The surface this miniprotein binder covers is a largely helical face of a YlbF family regulator from Anaeromyxobacter sp. PSR-1, where leucines and valines lie among charged and polar side chains. All structures and binding outcomes here come from computation, and none has been measured.

Target sequence: MTLSDHADRERVLSSTDRLVEALKSTPAVQRFAEASHRFETDPDVRSIVDALQRFQRVQQSGGMSERELEAARDAQARFRNNGVVQSFIAAQGAVQSLLQEANRVVSETLGLDFAQTGGPAGGGC

Starting binder sequence: SLSPEERLRRAPRENPGESRRVYEELLDFLEALRSAKSSESARREARDYLRELESGFSSGFARALA

A model of the two together, with the target as the first chain:
């Protein structure tokens, strides 16, 4: 490994760290941290999750009666309709979209660099 | 027509404010990758880092960022 390779590696890793810090400082990531905290500490959410986990155990041990199936569907509806849950899912989606966009930009540029450097035999991106 | 790099420089206008700093750091990151084009290991490490970050969010890795 040459001194030039070490400098290149350090430059890339330093830039990666700065990119990560920029991502962490976005309102989308900060909102996700807040929504995640509420999701983990909200007593209504905890009660719904505990109920869903209980129904999973009943299902695994031999199936569910019609009454248990109805109660399970009700718990799932309460989960889906809970405002803290909805906020968490939306915030998670926003962060995933941000990261997917960053990843897409990197992928497009790597393809450009590849073409500019004369390309590999055999062809993939 | 616009090069892919020129299209990237326009992206902050389409996502002003919240995303602008991320795109500015993305441009610097991509320049670092371009200058290190002979170092496949550095490129692979950066790609794996970004993949791990994205995977962490998908798996509820939020506590690592709090």
């Amino acid at each position: 490994m040459t001194l030039s390779d070490h400098a290149d590696r350090e430059r890339v890793l330093s830039s990666t760290d700065r990119l990560v810090e920029a991502l962490k400082s976005t309102p989308a990531v900060q909102r996700f941290a807040e929504a995640s905290h509420r999701f983990e500490t909200d007593p209504d959410v905890r009660s719904i999750v505990d109920a869903l986990q209980r129904f999973q155990r009943v299902q695994q041990s031999g199936g569910m009666s019609e009454r248990e199936l109805e109660a399970a569907r009700d718990a799932q509806a309460r989960f889906r309709n809970n405002g803290v849950v909805q906020s968490f899912i939306a915030a998670q989606g926003a962060v995933q979209s941000l990261l997917q966009e960053a990843n897409r930009v990197v992928s497009e540029t790597l393809g450009l660099d590849f073409a500019q450097t004369g390309g590999p035999a055999g062809g993939g991106c | 027509s616009l090069s892919p790099e020129e299209r990237l420089r326009r992206a902050p206008r389409e996502n002003p404010g919240e995303s602008r700093r991320v795109y500015e750091e993305l441009l610097d990151f991509l320049e670092a990758l371009r200058s290190a084009k002979s170092s496949e290991s550095a490129r692979r490490e950066a790609r794996d880092y970004l993949r791990e970050l994205e995977s962490g969010f998908s798996s509820g890795f939020a506590r690592a960022l709090a």

Each candidate is compared with the parent sequence, the best binder up to that point.

What does phenylalanine in place of Leu53 do in the binder's third helix? Computed binding goes up. Leucine rests against the target's Val20 and Leu99, and the ring keeps both while also reaching Leu23 and Lys24. The larger side chain probably fills this mostly hydrophobic patch better. This candidate becomes the parent sequence.

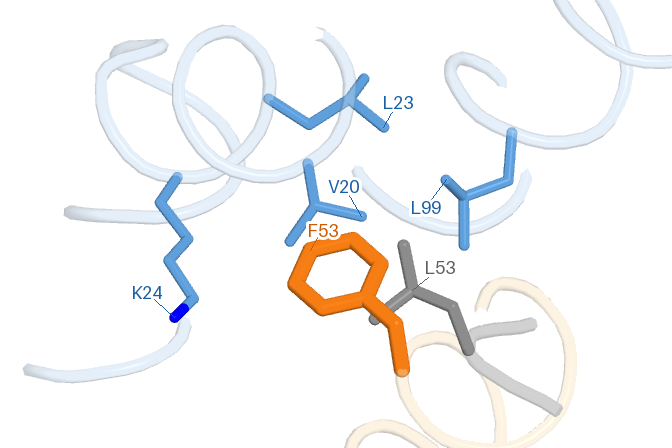
Phenylalanine in place of Leu53 beside target Val20, Leu23, Lys24 and Leu99, with the old side chain gray, the new one orange and target residues blue. Only one of the repeated predictions is pictured each time, with dashes for its possible hydrogen bonds; the text goes by what most predictions agree on, which may be fewer bonds.

How does the second helix respond to methionine in place of Arg21 and serine in place of Phe29? Predicted affinity is far lower, and no reliable bound arrangement emerges. In the parent sequence, Arg21 meets only the target's Ala22, whereas Phe29 lies against Ser15, Thr16, Leu19, Val106 and Phe114. Losing that ring is the likelier cause, though this pair cannot establish it.

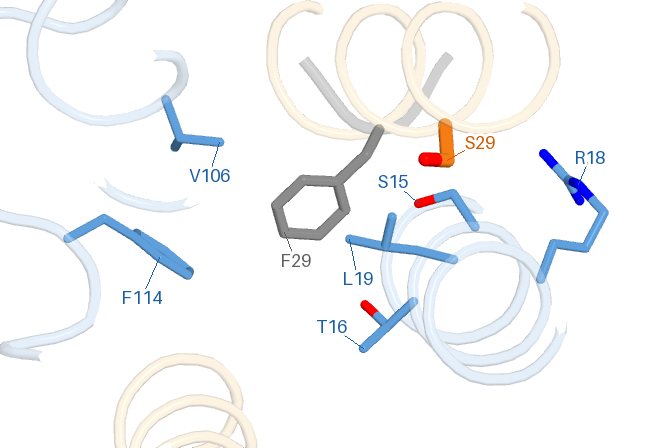
Serine in place of Phe29, overlaid on the parent's pose near target Ser15, Thr16, Leu19, Val106 and Phe114.

What follows from serine in place of Glu5, lysine in place of Leu33 and aspartate in place of Glu45? The predicted effect is strongly negative, leaving the binder's placement uncertain. Glu5 has no stable partner, but Leu33 sits against the target's Val12 and Leu110, and Glu45 forms a salt bridge with its Arg9. Lysine may bury a charge among hydrophobic groups, and the shorter aspartate may weaken the bridge.

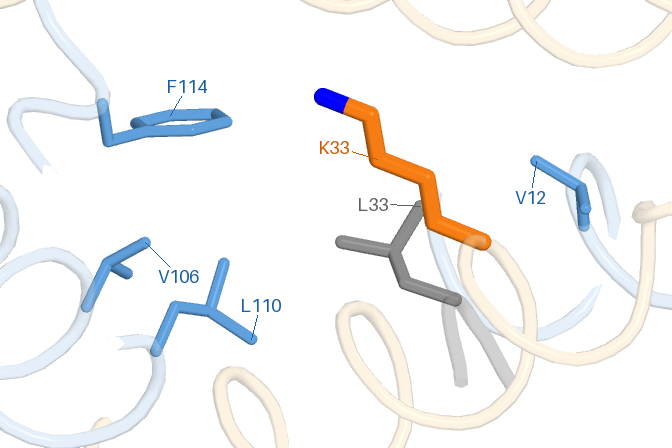
Lysine in place of Leu33, near target Val12, Val106, Leu110 and Phe114.

How does a candidate fare with glutamate in place of Pro4 and isoleucine in place of Leu30? It outperforms the parent sequence in silico, and both substitutions are kept. In the first helix, glutamate retains proline's contact with the target's Glu108, despite their like charges. In the second, isoleucine meets the same target residues as leucine: Val106, Thr109 and Leu110. The binder's Ser35 also gains a hydrogen bond to target Arg11, but these small shifts offer no clear explanation.

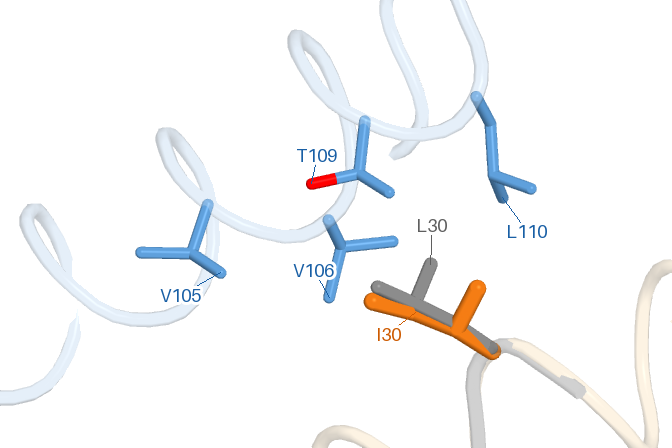
Isoleucine in place of Leu30, near target Val106, Thr109 and Leu110.

Does glycine in place of Ala62 matter? It is predicted to be neutral. Neither residue holds a lasting contact with the target from this binder loop, so removing the methyl group presumably costs little. Alanine stays.

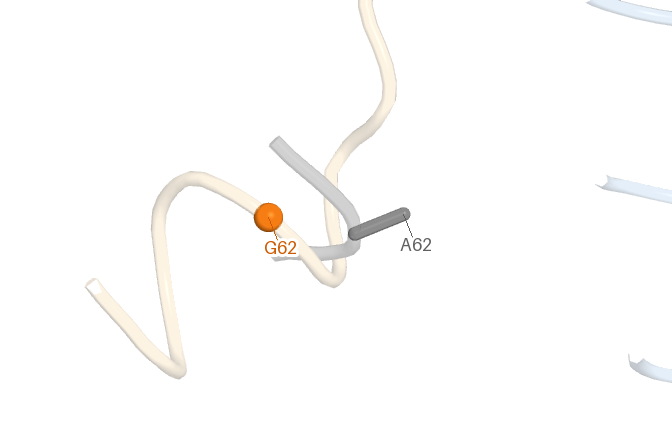
Glycine in place of Ala62, with no target residue close enough to draw.

What about asparagine in place of Asp28 with lysine in place of Phe29? Computed binding goes down sharply, and the binder finds no dependable position. Asp28 only grazes the target's Ser15 and Arg18, so suspicion again falls on the ring. Lysine is long, but its charged tip seems ill suited to the target's Leu19, Val106 and Phe114.

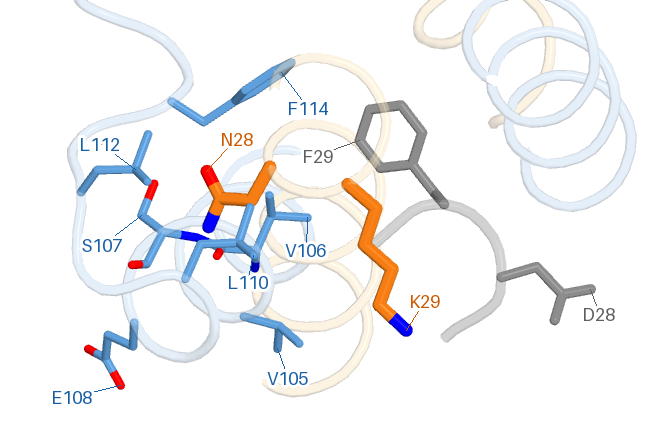
Lysine in place of Phe29 and asparagine in place of Asp28, overlaid on the parent's pose near target Val106, Leu110 and Phe114.

What comes of arginine in place of Tyr49 and arginine in place of Ser58? Predicted affinity is about the same, and neither is adopted. Tyr49 lies along the target's Thr16, Asp17 and Val20, with a hydrogen bond to Asp17. Arginine makes that a salt bridge and trades Val20 for Leu13, plausibly an even exchange. Binder position 58 merely brushes target Gln92 with either side chain.

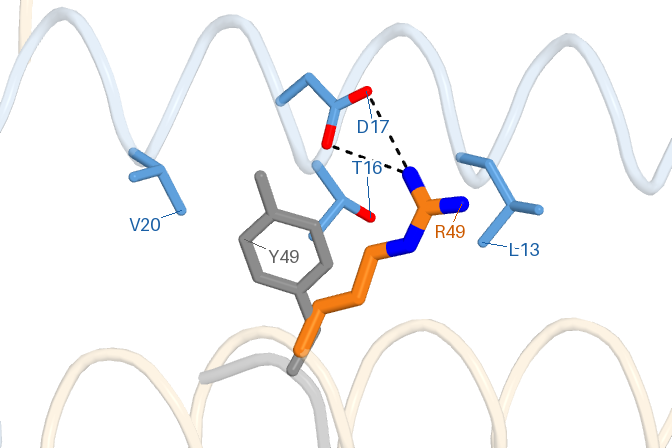
Arginine in place of Tyr49, near target Leu13, Thr16, Asp17 and Val20.

What is the effect of leucine in place of Glu4? The candidate underperforms in silico. Leucine removes the like-charge pairing with the target's Glu108 but also the packing against it, and only skims target Val105 and Thr109. The binder's Leu26 loses Val105 too. The lost contacts may outweigh any relief of repulsion.

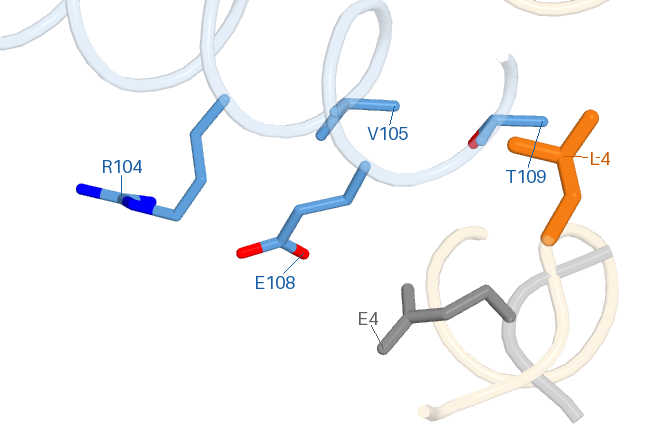
Leucine in place of Glu4, near target Val105, Glu108 and Thr109.

And glutamine in place of Arg7? Computed binding is essentially unchanged, so arginine remains. This first-helix arginine sits near the target's similarly charged Arg104, while glutamine makes only glancing contact with Arg104 and Glu108. Repulsion at this edge appears to matter little.

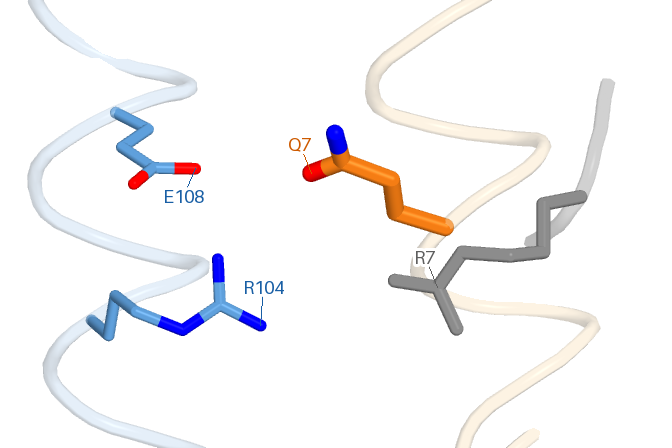
Glutamine in place of Arg7, with the old binder overlaid on the new pose, near target Arg104 and Glu108.

How do valine in place of Arg21, glutamate in place of Tyr23 and serine in place of Tyr49 work together? Their predicted effect is negative. Valine scarcely reaches the target's Ala22, and glutamate drops tyrosine's light touch on its Glu101 and Val105. Serine gives up target Asp17 and Val20 and hardly meets Thr16. The interface thins in several places, so no single substitution can be blamed.

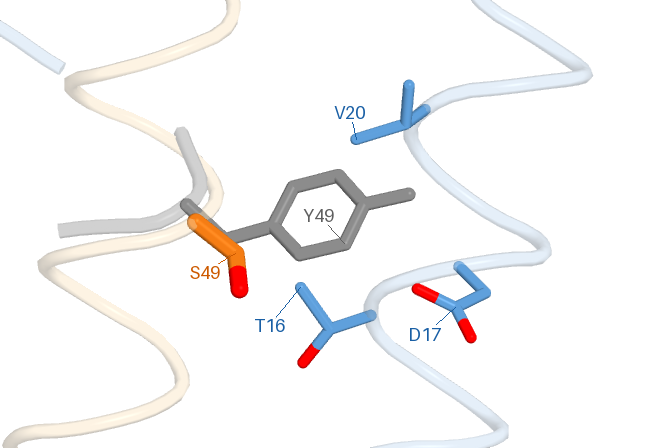
Serine in place of Tyr49, near target Thr16, Asp17 and Val20.

What happens with proline in place of Glu4, restoring the starting residue? The change is predicted to be neutral, and glutamate is retained. Proline packs against the target's Glu108 as glutamate does and leucine does not, suggesting that contact counts for more than charge here. This candidate also isolates Ile30, making it the likely source of the earlier paired gain.

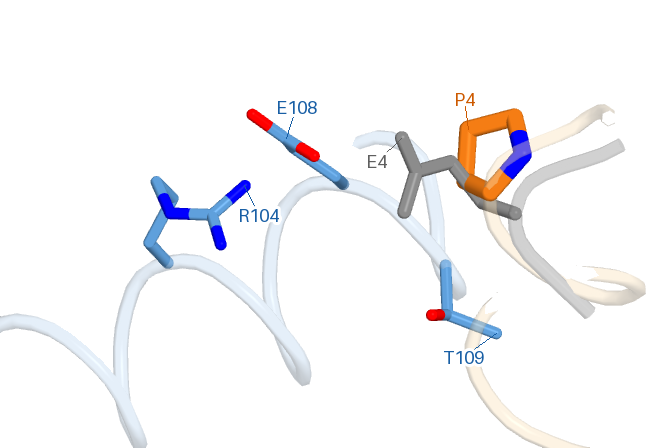
Proline in place of Glu4, near target Arg104, Glu108 and Thr109.

Where do serine in place of Glu18, tryptophan in place of Arg43 and asparagine in place of Phe61 lead? Predicted affinity is higher, and all three enter the parent sequence. Serine contacts the target's Thr26 where glutamate meets Pro27, and asparagine gives up a loop contact with target Phe79. In the third helix, arginine barely reaches target Phe114, but tryptophan spreads across Leu110, Leu112 and Phe114, while the binder's Leu33 loses Leu110. Covering this hydrophobic cluster is a plausible source of the gain, although tryptophan is not tested alone.

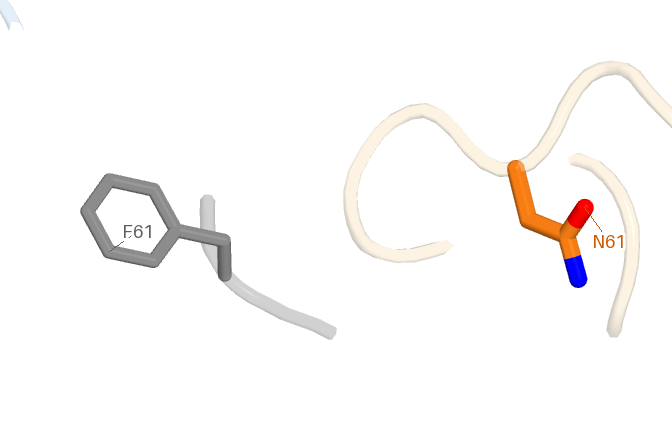
Asparagine in place of Phe61, with the old binder overlaid on the new pose and no target residue close enough to draw.

What does arginine in place of Tyr49 do by itself? Computed binding holds about level, and tyrosine stays. Arginine again forms a salt bridge with the target's Asp17 and exchanges Val20 for Leu13, while the binder's Asp28 loses its bridge to target Arg18. Either long side chain seems able to serve here.

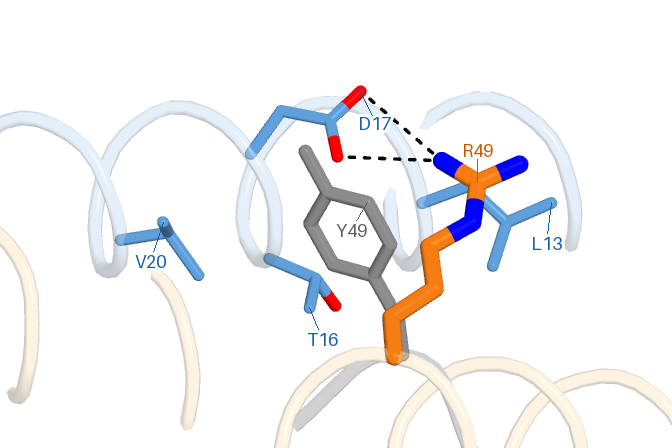
Arginine in place of Tyr49, beside target Leu13, Thr16, Asp17 and Val20.

How does the third helix take aspartate in place of Ala42 and tryptophan in place of Gly56? The pair is predicted to be highly deleterious, with no trustworthy docking. Ala42 nestles against the target's Arg9 and Val12, and Gly56 just touches its Phe32. Aspartate could put a charge against the valine, or tryptophan could find too little room.

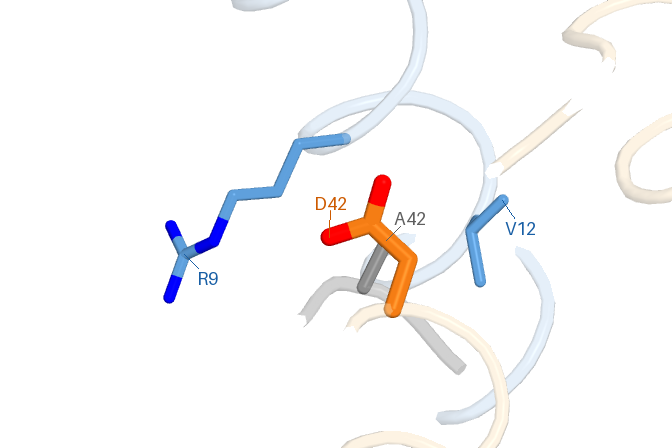
Aspartate in place of Ala42, near target Arg9 and Val12.

What results from aspartate in place of Phe29 alone? Predicted affinity is much lower, and the bound arrangement is again unresolved. This time the loss belongs to one position. A short, charged side chain presumably cannot replace the ring against the target's Leu19, Val106 and Phe114, which fits the serine and lysine candidates too.

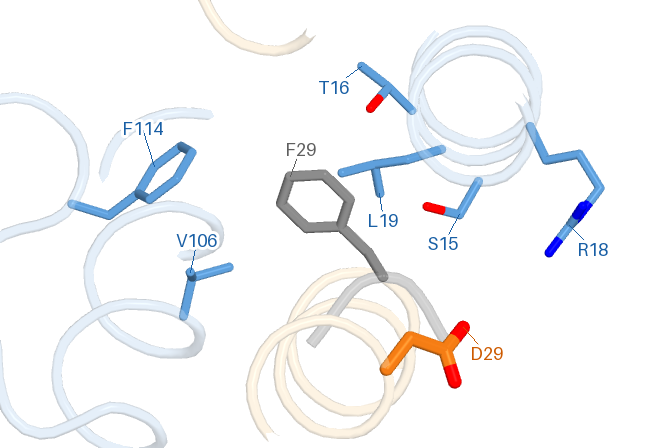
Aspartate in place of Phe29, overlaid on the parent's pose near target Ser15, Thr16, Leu19, Val106 and Phe114.

What do tyrosine in place of Ile30, histidine in place of Arg34 and tyrosine in place of Arg44 bring? This candidate underperforms by a wide margin in silico. Tyr30 keeps the target's Thr109 and Leu110 but loses Val106, perhaps fitting poorly where leucine and isoleucine both sit. Histidine drops arginine's hydrogen bond to the backbone of target Thr109, and binder position 44 makes no lasting contact either way. The binder's Arg47 also loses its bond to the backbone of target Phe114, so the damage may be shared.

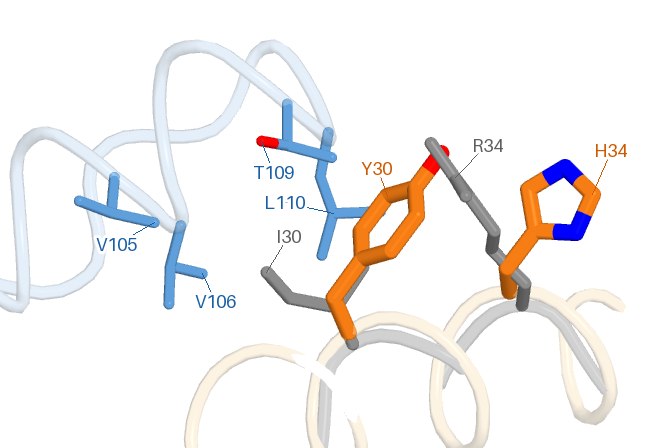
Tyrosine in place of Ile30 and histidine in place of Arg34, near target Val105, Val106, Thr109 and Leu110.

The best design overall carries Glu4, Ser18, Ile30, Trp43, Phe53 and Asn61. Its predicted affinity is far higher than the starting binder's, and its interface is modelled with confidence.

Final binder sequence: SLSEEERLRRAPRENPGSSRRVYEELLDFIEALRSAKSSESAWREARDYLREFESGFSSGNARALA

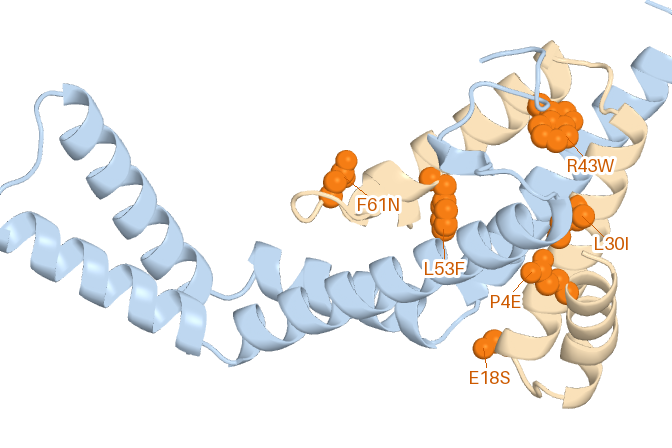
The whole final complex, with the target pale blue, the binder pale orange and side chains that differ from the start as orange spheres.

Against this target, the predictions favor a hydrophobic core on the binder's second and third helices. Phe29 has the clearest support, meeting the target's Leu19, Val106 and Phe114. Phenylalanine is preferred to leucine at binder position 53, against target Val20 and Leu23, and isoleucine at 30, against Val106 and Leu110. Grouped substitutions give weaker support for the binder's tryptophan at 43, leucine at 33 and small residues at 42 and 56.

At the rim, the predictions accept tyrosine or arginine at binder position 49 to engage target Asp17, and glutamate or proline at 4. They also favor, more tentatively, keeping the binder's Arg34 and Glu45 with their polar bonds. They argue against leucine at binder position 4, against combinations that put charge at 33 or 42 or bulk at 30 or 56, and above all against a small polar or charged residue in place of Phe29.